A methionine at the very tip of the target's chain marks one edge of this binding site, beside a run of acidic residues and a patch of hydrophobic side chains. The target is a DUF2185 domain-containing protein from Planctomycetota, possibly just one domain of it, and the binder is a nanobody. Nothing here was made or tested in a lab: the structures and binding effects are all predictions.

Target: MPPPETGEDWPFEDPRNVATISLRRIVFSGRPVLYVEHDDEDGTWVMLDDEPMTEKDACVVALEEMVVRDPTLIELADLPCGWEARRDFVGGPWRRAKCAM

Starting nanobody, numbered sequentially along the chain: QVQLQESGGGLVQAGDSLRLSCAASGRTFILRITGWFRQAPGKEREFVAGIRRKSTRTHYADFVKGRFTISRDNVKNTVYLQMNSLKPEDTAVYYCAAKIDRPADFTVSAFAYWGQGTQVTVSS

In silico complex, binder last:
């Protein structure tokens, strides 16, 4: 599914600017998003790759910024709060599961 | 960087209670779950309890059987483990640990940050 071109057709229930915790290497260096989590307490998103990280790697961006960088994230617009999803590569199928906690 | 510091360990008698504290500092906003592991002499480190950063949602190892309660003070950025009805088999070094995601993987390798540990000794 292509990304929204005008920003007027937004498929997530969350606002475009909801907080997303991600990694600097994803946001600034094009590394893949391979793990996604949708928080059930405040609606934030977490978007990571499959590599180890430290606190220096983490950053916070608007959800819209992640979708612009990777339009395949639109496939998760219906991921419920309290759920997570994993895939093996960009464009691959998402495997969804309820977070244990 | 995230730093975790445990306190509250000590020597107690069987049946006593003890409360452990884990103070978190640094970029703690990335932490999703904080919890406790323990390691008795000659045994592998094992999960005890975990709590989500922003809620009362908790998970306990089966051996806890309602004797331990994990809680959080978000103002102090501190997680507590209240241990009641302590038994000699609870003797161990207790470690605070934290992870940046919430998947149901409570093995040692799933936790990115660790404290130095606090000794709990329960005498008969």
């Amino acid at each position: 599914m292509p990304p929204p071109e005008t920003g007027e057709d937004w498929p997530f229930e969350d606002p475009r600017n909801v907080a997303t915790i991600s990694l600097r290497r994803i946001v600034f260096s094009g590394r893949p998003v391979l793990y996604v989590e949708h928080d059930d307490e405040d609606g934030t998103w977490v978007m990571l790759d499959d590599e180890p990280m430290t606190e220096k790697d983490a950053c916070v961006v608007a959800l819209e910024e992640m979708v612009v960088r990777d339009p395949t994230l639109i496939e998760l617009a219906d991921l419920p709060c309290g759920w997570e999803a994993r895939r093996d590569f960009v464009g691959g199928p998402w495997r969804r599961a309820k977070c244990a906690m | 960087q995230v730093q975790l510091q445990e306190s509250g360990g000590g020597l107690v008698q069987a049946g006593d209670s003890l409360r452990l504290s884990c103070a978190a500092s640094g970029r703690t906003f990335i932490l999703r779950i904080t919890g406790w592991f323990r390691q008795a002499p000659g045994k592998e480190r094992e999960f005890v309890a975990g709590i989500r950063r922003k809620s009362t949602r908790t998970h306990y190892a089966d051996f806890v059987k309602g004797r331990f309660t994990i809680s959080r003070d978000n103002v102090k950025n501190t997680v507590y483990l209240q241990m009641n009805s302590l038994k000699p088999e609870d003797t161990a070094v207790y470690y605070c640990a934290a992870k940046i995601d919430r998947p149901a993987d409570f093995t040692v390798s799933a936790f990115a940050y660790w404290g130095q540990g606090t000794q709990v000794t329960v005498s008969s």

Each variant was built on, and compared with, the best design up to that point, called the parent sequence.

The first change, I100W in the binder's CDR3, was predicted to diminish binding. The isoleucine had rested against the target's M53, and with tryptophan there the complex could not be modelled reliably. The broad, rigid ring may have suited this hydrophobic spot less well.

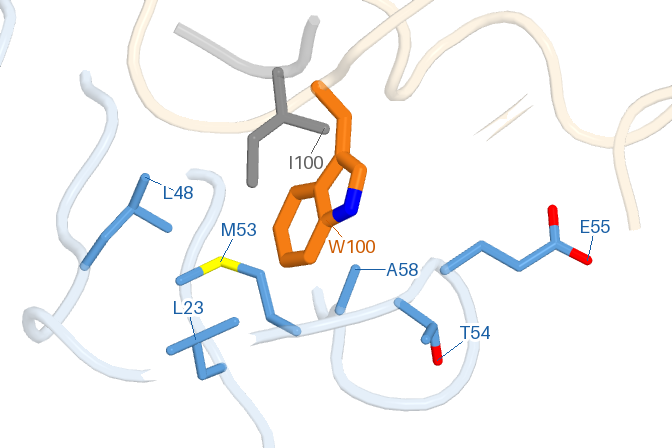
I100W near target L48, M53 and E55, with the old side chain in gray, the new one in orange and target residues in blue. Each close-up shows one of several predicted models, with close polar atoms joined by dashes; some don't hold up in repeat predictions, and the text doesn't count them.

I100Y also diminished predicted binding. No dependable arrangement emerged with tyrosine either, suggesting that an aromatic ring was a poor substitute for the branched side chain against target M53.

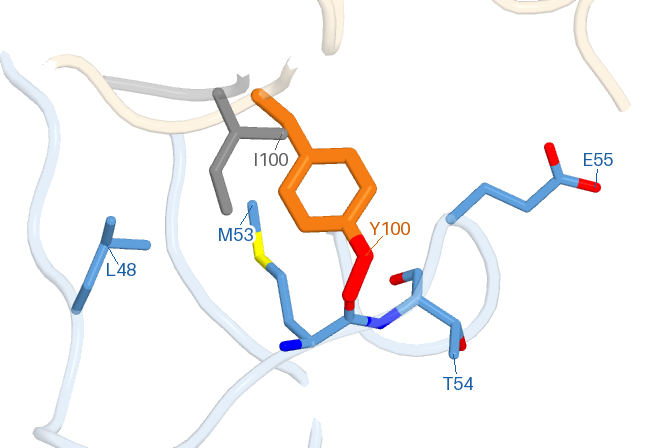
I100Y beside target L48, M53, T54 and E55.

Together, F29V and I30T in CDR1 and H59N in CDR2 were predicted to diminish binding. The original residues had touched target V60, E55 and M101, respectively. Each replacement offered less surface for packing, but the variant's placement was uncertain and no one change could be blamed.

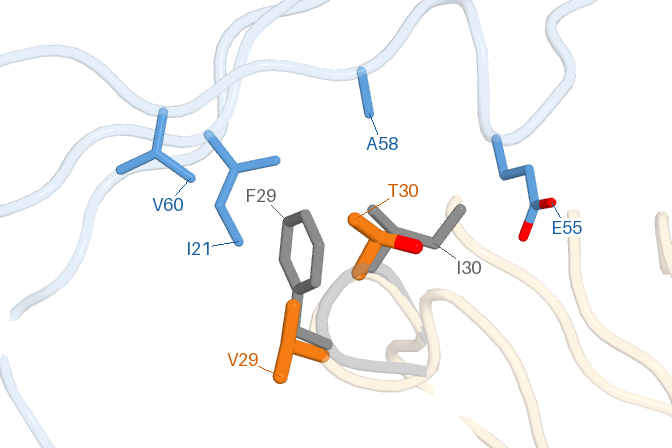
I30T and F29V, overlaid on the parent's pose, near target I21, E55 and V60.

With F106W in CDR3, modelled binding diminished. The phenylalanine had lain against the target's terminal methionine, M101, a side chain that pairs well with aromatic rings. Tryptophan gave no trustworthy pose, perhaps because its double ring was too large.

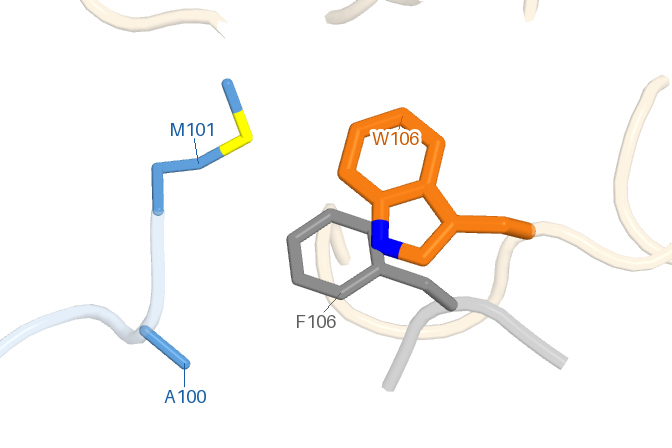
F106W next to target A100 and M101.

Combining T56G, R102S and T107S left predicted binding about the same. Binder positions 56 and 107 had no lasting hold on the target before or after. R102 had formed salt bridges with target D39 and D40 and a hydrogen bond to the M101 backbone. Serine gave these up, but kept the backbone hydrogen bond to target E37 and added a side-chain one. The arginine's charge thus seemed dispensable, and the parent sequence stayed.

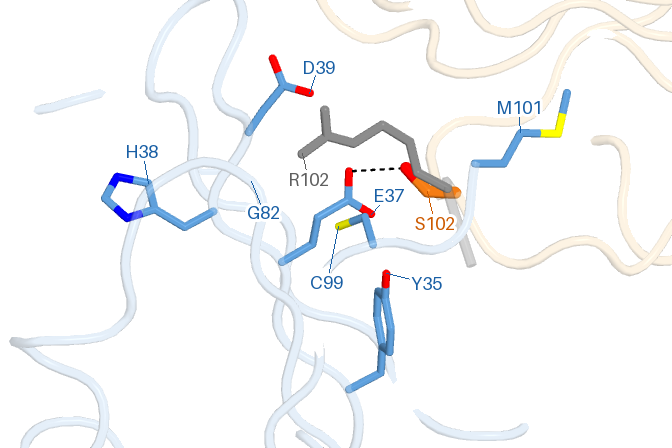
R102S with target Y35, E37, D39 and M101.

The CDR3 pair R102H and Y113H was expected to diminish binding. It removed both the arginine that reached the acidic residues and a tyrosine that hydrogen-bonded to the backbone of target E55. Without a reliable model of the complex, their effects could not be separated.

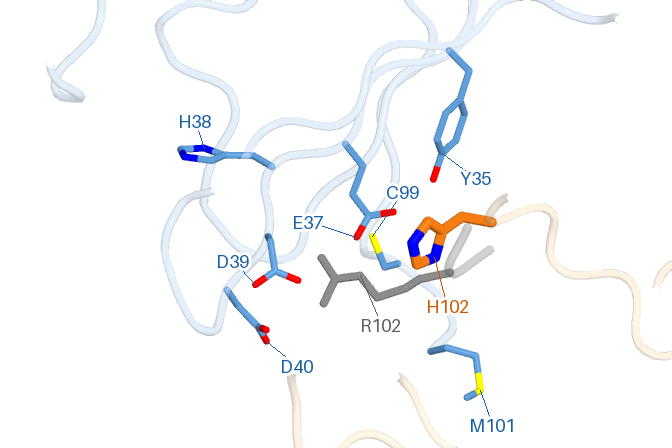
R102H near target E37, D39 and D40.

T58G, in CDR2, diminished binding in the prediction. The threonine had only grazed target M101, so lost contact hardly explained the result or the uncertain docking. Glycine may have made this stretch of the nanobody too flexible.

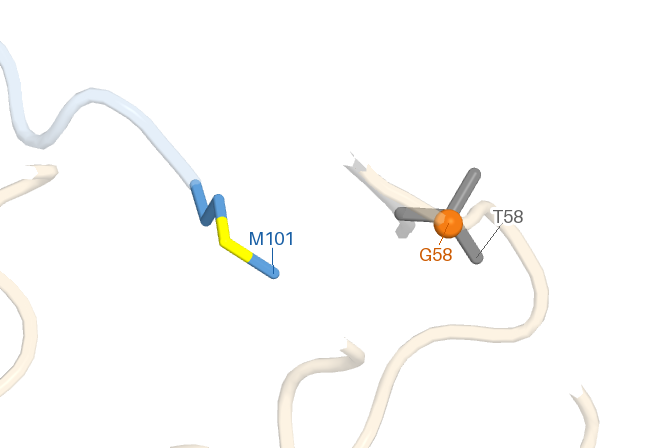
T58G, overlaid on the parent's pose, near target M101.

A variant carrying F29Y, G50D and S55Y was predicted to diminish binding sharply. F29 had packed against target V60, G50 had sat at the fringe of M101, and S55 had made a backbone hydrogen bond to E41. No convincing complex formed. An added negative charge near so acidic a surface was one plausible cause, and the extra bulk another.

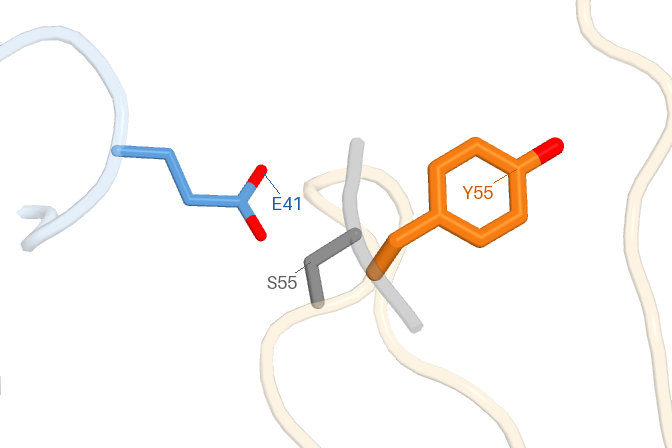
S55Y, overlaid on the parent's pose, beside target E41.

R52K in CDR2, paired with R102S, was predicted to boost binding greatly. R52 had formed salt bridges with target D40 and E41; lysine bridged D39 and D40 instead, while still touching E41 and M101. S102 again hydrogen-bonded to target E37, and the binder's R32 switched from E37 to D42. The charges may have sorted into a better arrangement, with lysine taking over the aspartates that R102 had left. Neither change was tried alone, and both entered the parent sequence.

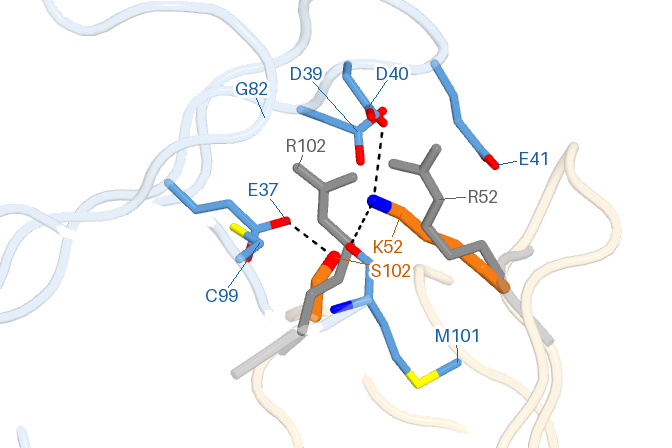
R102S and R52K among target E37, D39, D40, E41 and M101.

On its own, Y113H strongly diminished predicted binding. Histidine still lay against target E55, hydrogen-bonding to its side chain rather than its backbone. Elsewhere, binder I100 lost touch with target I21 and other contacts appeared. These modest shifts did not readily explain so large a drop.

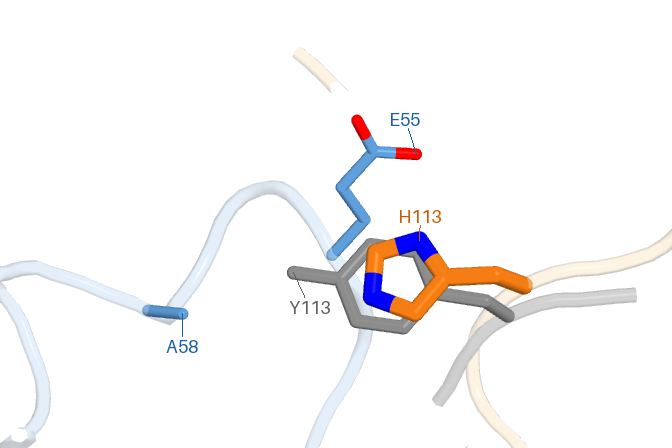
Y113H beside target E55 and A58.

R32L, S102F and Y113F together were also predicted to diminish binding by a wide margin. All replaced polar groups with hydrophobic ones, removing the means for salt bridges to target D39 and D42 and side-chain hydrogen bonds to E37 and E55. That probably suited the acidic surface poorly, though the pose was too uncertain to show it.

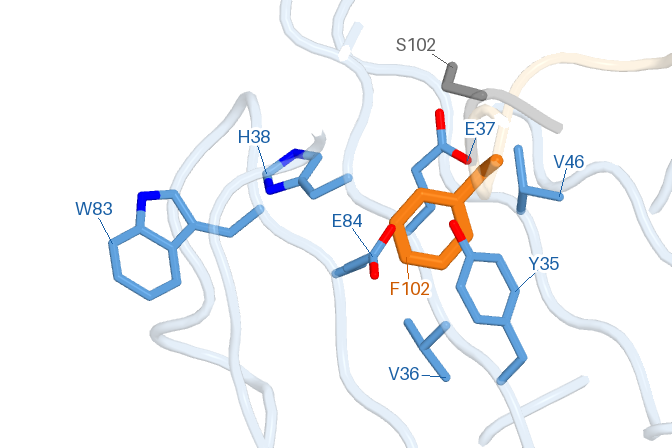
S102F, overlaid on the parent's pose, near target Y35, E37 and V46.

The combination of K54L, D101S and F106Y boosted predicted binding. Leucine kept the lysine's packing and backbone hydrogen bond with target E41, and tyrosine stayed against target M101. The binder's D101 had pressed against target L48, whereas serine just brushed that area. Removing a negative charge from beside a leucine, and near target E37, may have helped, but the credit belonged to the group. All three were carried forward.

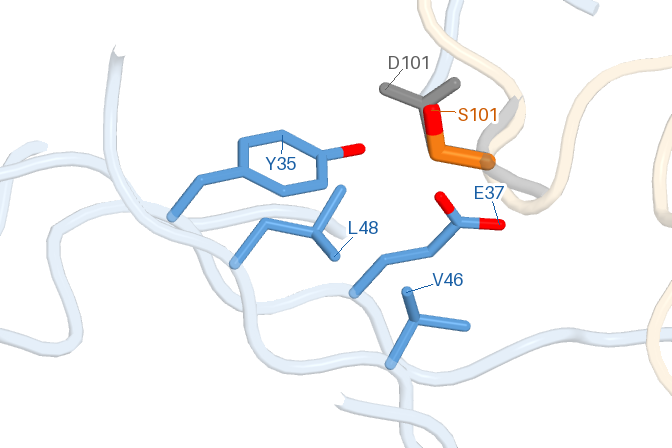
D101S with target Y35, E37, V46 and L48.

Next came I30S with I100V, which greatly diminished modelled binding. Both isoleucines had leaned on target I21, and I100 also reached L48 and M53. The variant could not be placed with confidence, perhaps because the shorter side chains left this hydrophobic patch underfilled.

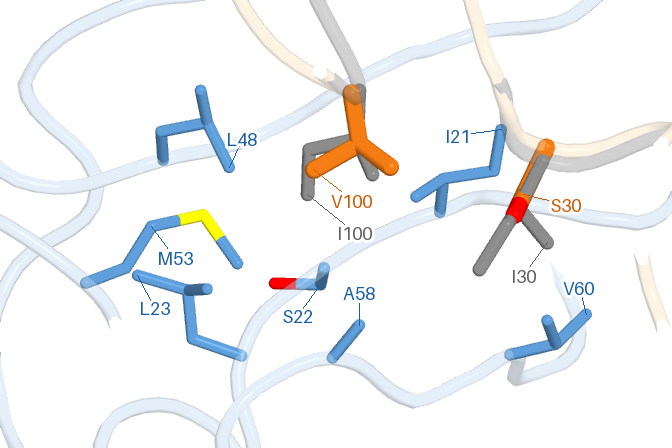
I100V and I30S, overlaid on the parent's pose, near target I21, L48 and M53.

P103S, a lone change in CDR3, was predicted to boost binding. Serine lay against target Y35 as proline had. Farther along the loop, binder A112 let go of target T54, while S109 gained packing against P52 and a backbone-to-backbone hydrogen bond with M53. Releasing proline's constraint may have let the loop settle differently. This variant became the parent sequence.

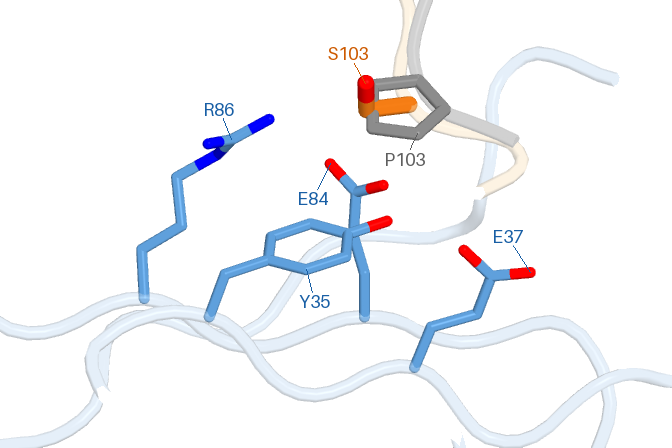
P103S near target Y35, E37, E84 and R86.

S109Y made little difference to predicted binding. Tyrosine preserved the contact with target P52 and the main-chain bond to M53, although binder R27 lost its hydrogen bond to the target's A58 backbone. The ring brought no evident benefit and was not kept.

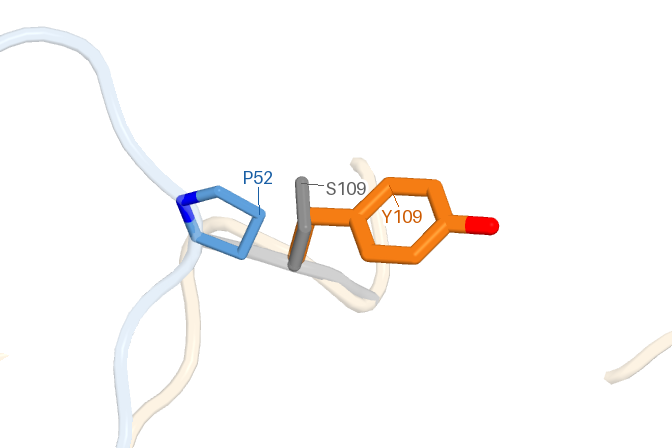
S109Y beside target P52.

For Y106L, the prediction was diminished binding. Tyrosine had covered target M101, while leucine found no stable partner. Taken with the tryptophan result, this suggested that a single aromatic ring was the best fit of those tried.

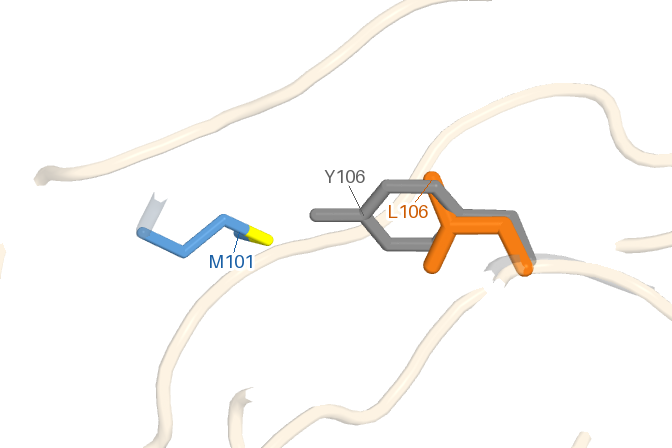
Y106L next to target M101.

A variant with R57Y, I100W and S109T was predicted to diminish binding substantially. Tyrosine still touched target M101 but lacked the arginine's salt bridges to D40 and E41 and its hydrogen bond to the M101 backbone. Threonine lost hold of target P52 and M53, and binder K52 lost D39. Tryptophan spread farther over the hydrophobic patch, reaching target L23 and A58, and new hydrogen bonds formed nearby, but these gains evidently did not compensate.

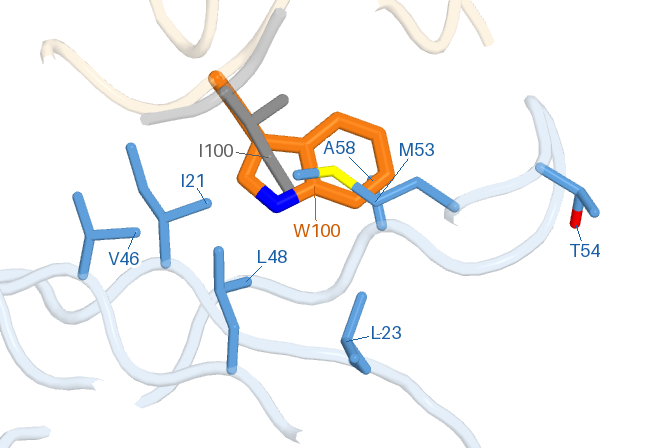
I100W among target I21, L23, L48, M53 and A58.

The best design overall was therefore the P103S variant, carrying R52K, K54L, D101S, R102S, P103S and F106Y. Its interface was modelled with confidence, and it was predicted to bind far better than the starting nanobody.

Final sequence: QVQLQESGGGLVQAGDSLRLSCAASGRTFILRITGWFRQAPGKEREFVAGIKRLSTRTHYADFVKGRFTISRDNVKNTVYLQMNSLKPEDTAVYYCAAKISSSADYTVSAFAYWGQGTQVTVSS

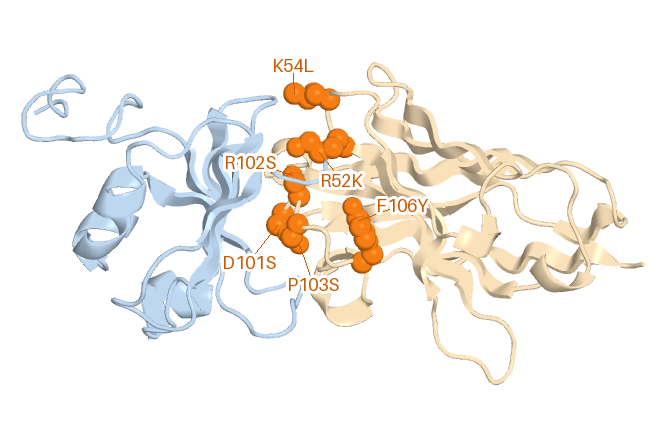
The final complex, with the target in pale blue, the binder in pale orange and side chains that differ from the start as orange spheres.

For this target, the predictions favored positive side chains facing the acidic run from D39 to D42, supplied by the binder's R32, K52, R53 and R57. Placement seemed to matter more than total charge, since the best design had given up both K54 and R102. Along the target strand bearing Y35 and E37, they favored small polar residues, with serines at binder positions 101 to 103.

The hydrophobic patch of target I21, L48 and M53 was best served by isoleucine at binder position 100, with I30 alongside and F29 against target V60. The predictions also preferred phenylalanine or tyrosine at binder position 106 against target M101, tyrosine at 113 against E55, and a backbone at 109 able to pair with M53. They argued against aromatics at binder position 100, tryptophan or leucine at 106, glycine at 58 and histidine at 113. Less certainly, because those changes came in groups, they also disfavored shrinking the isoleucines, adding acidic residues, or replacing R32 and R57 with uncharged side chains.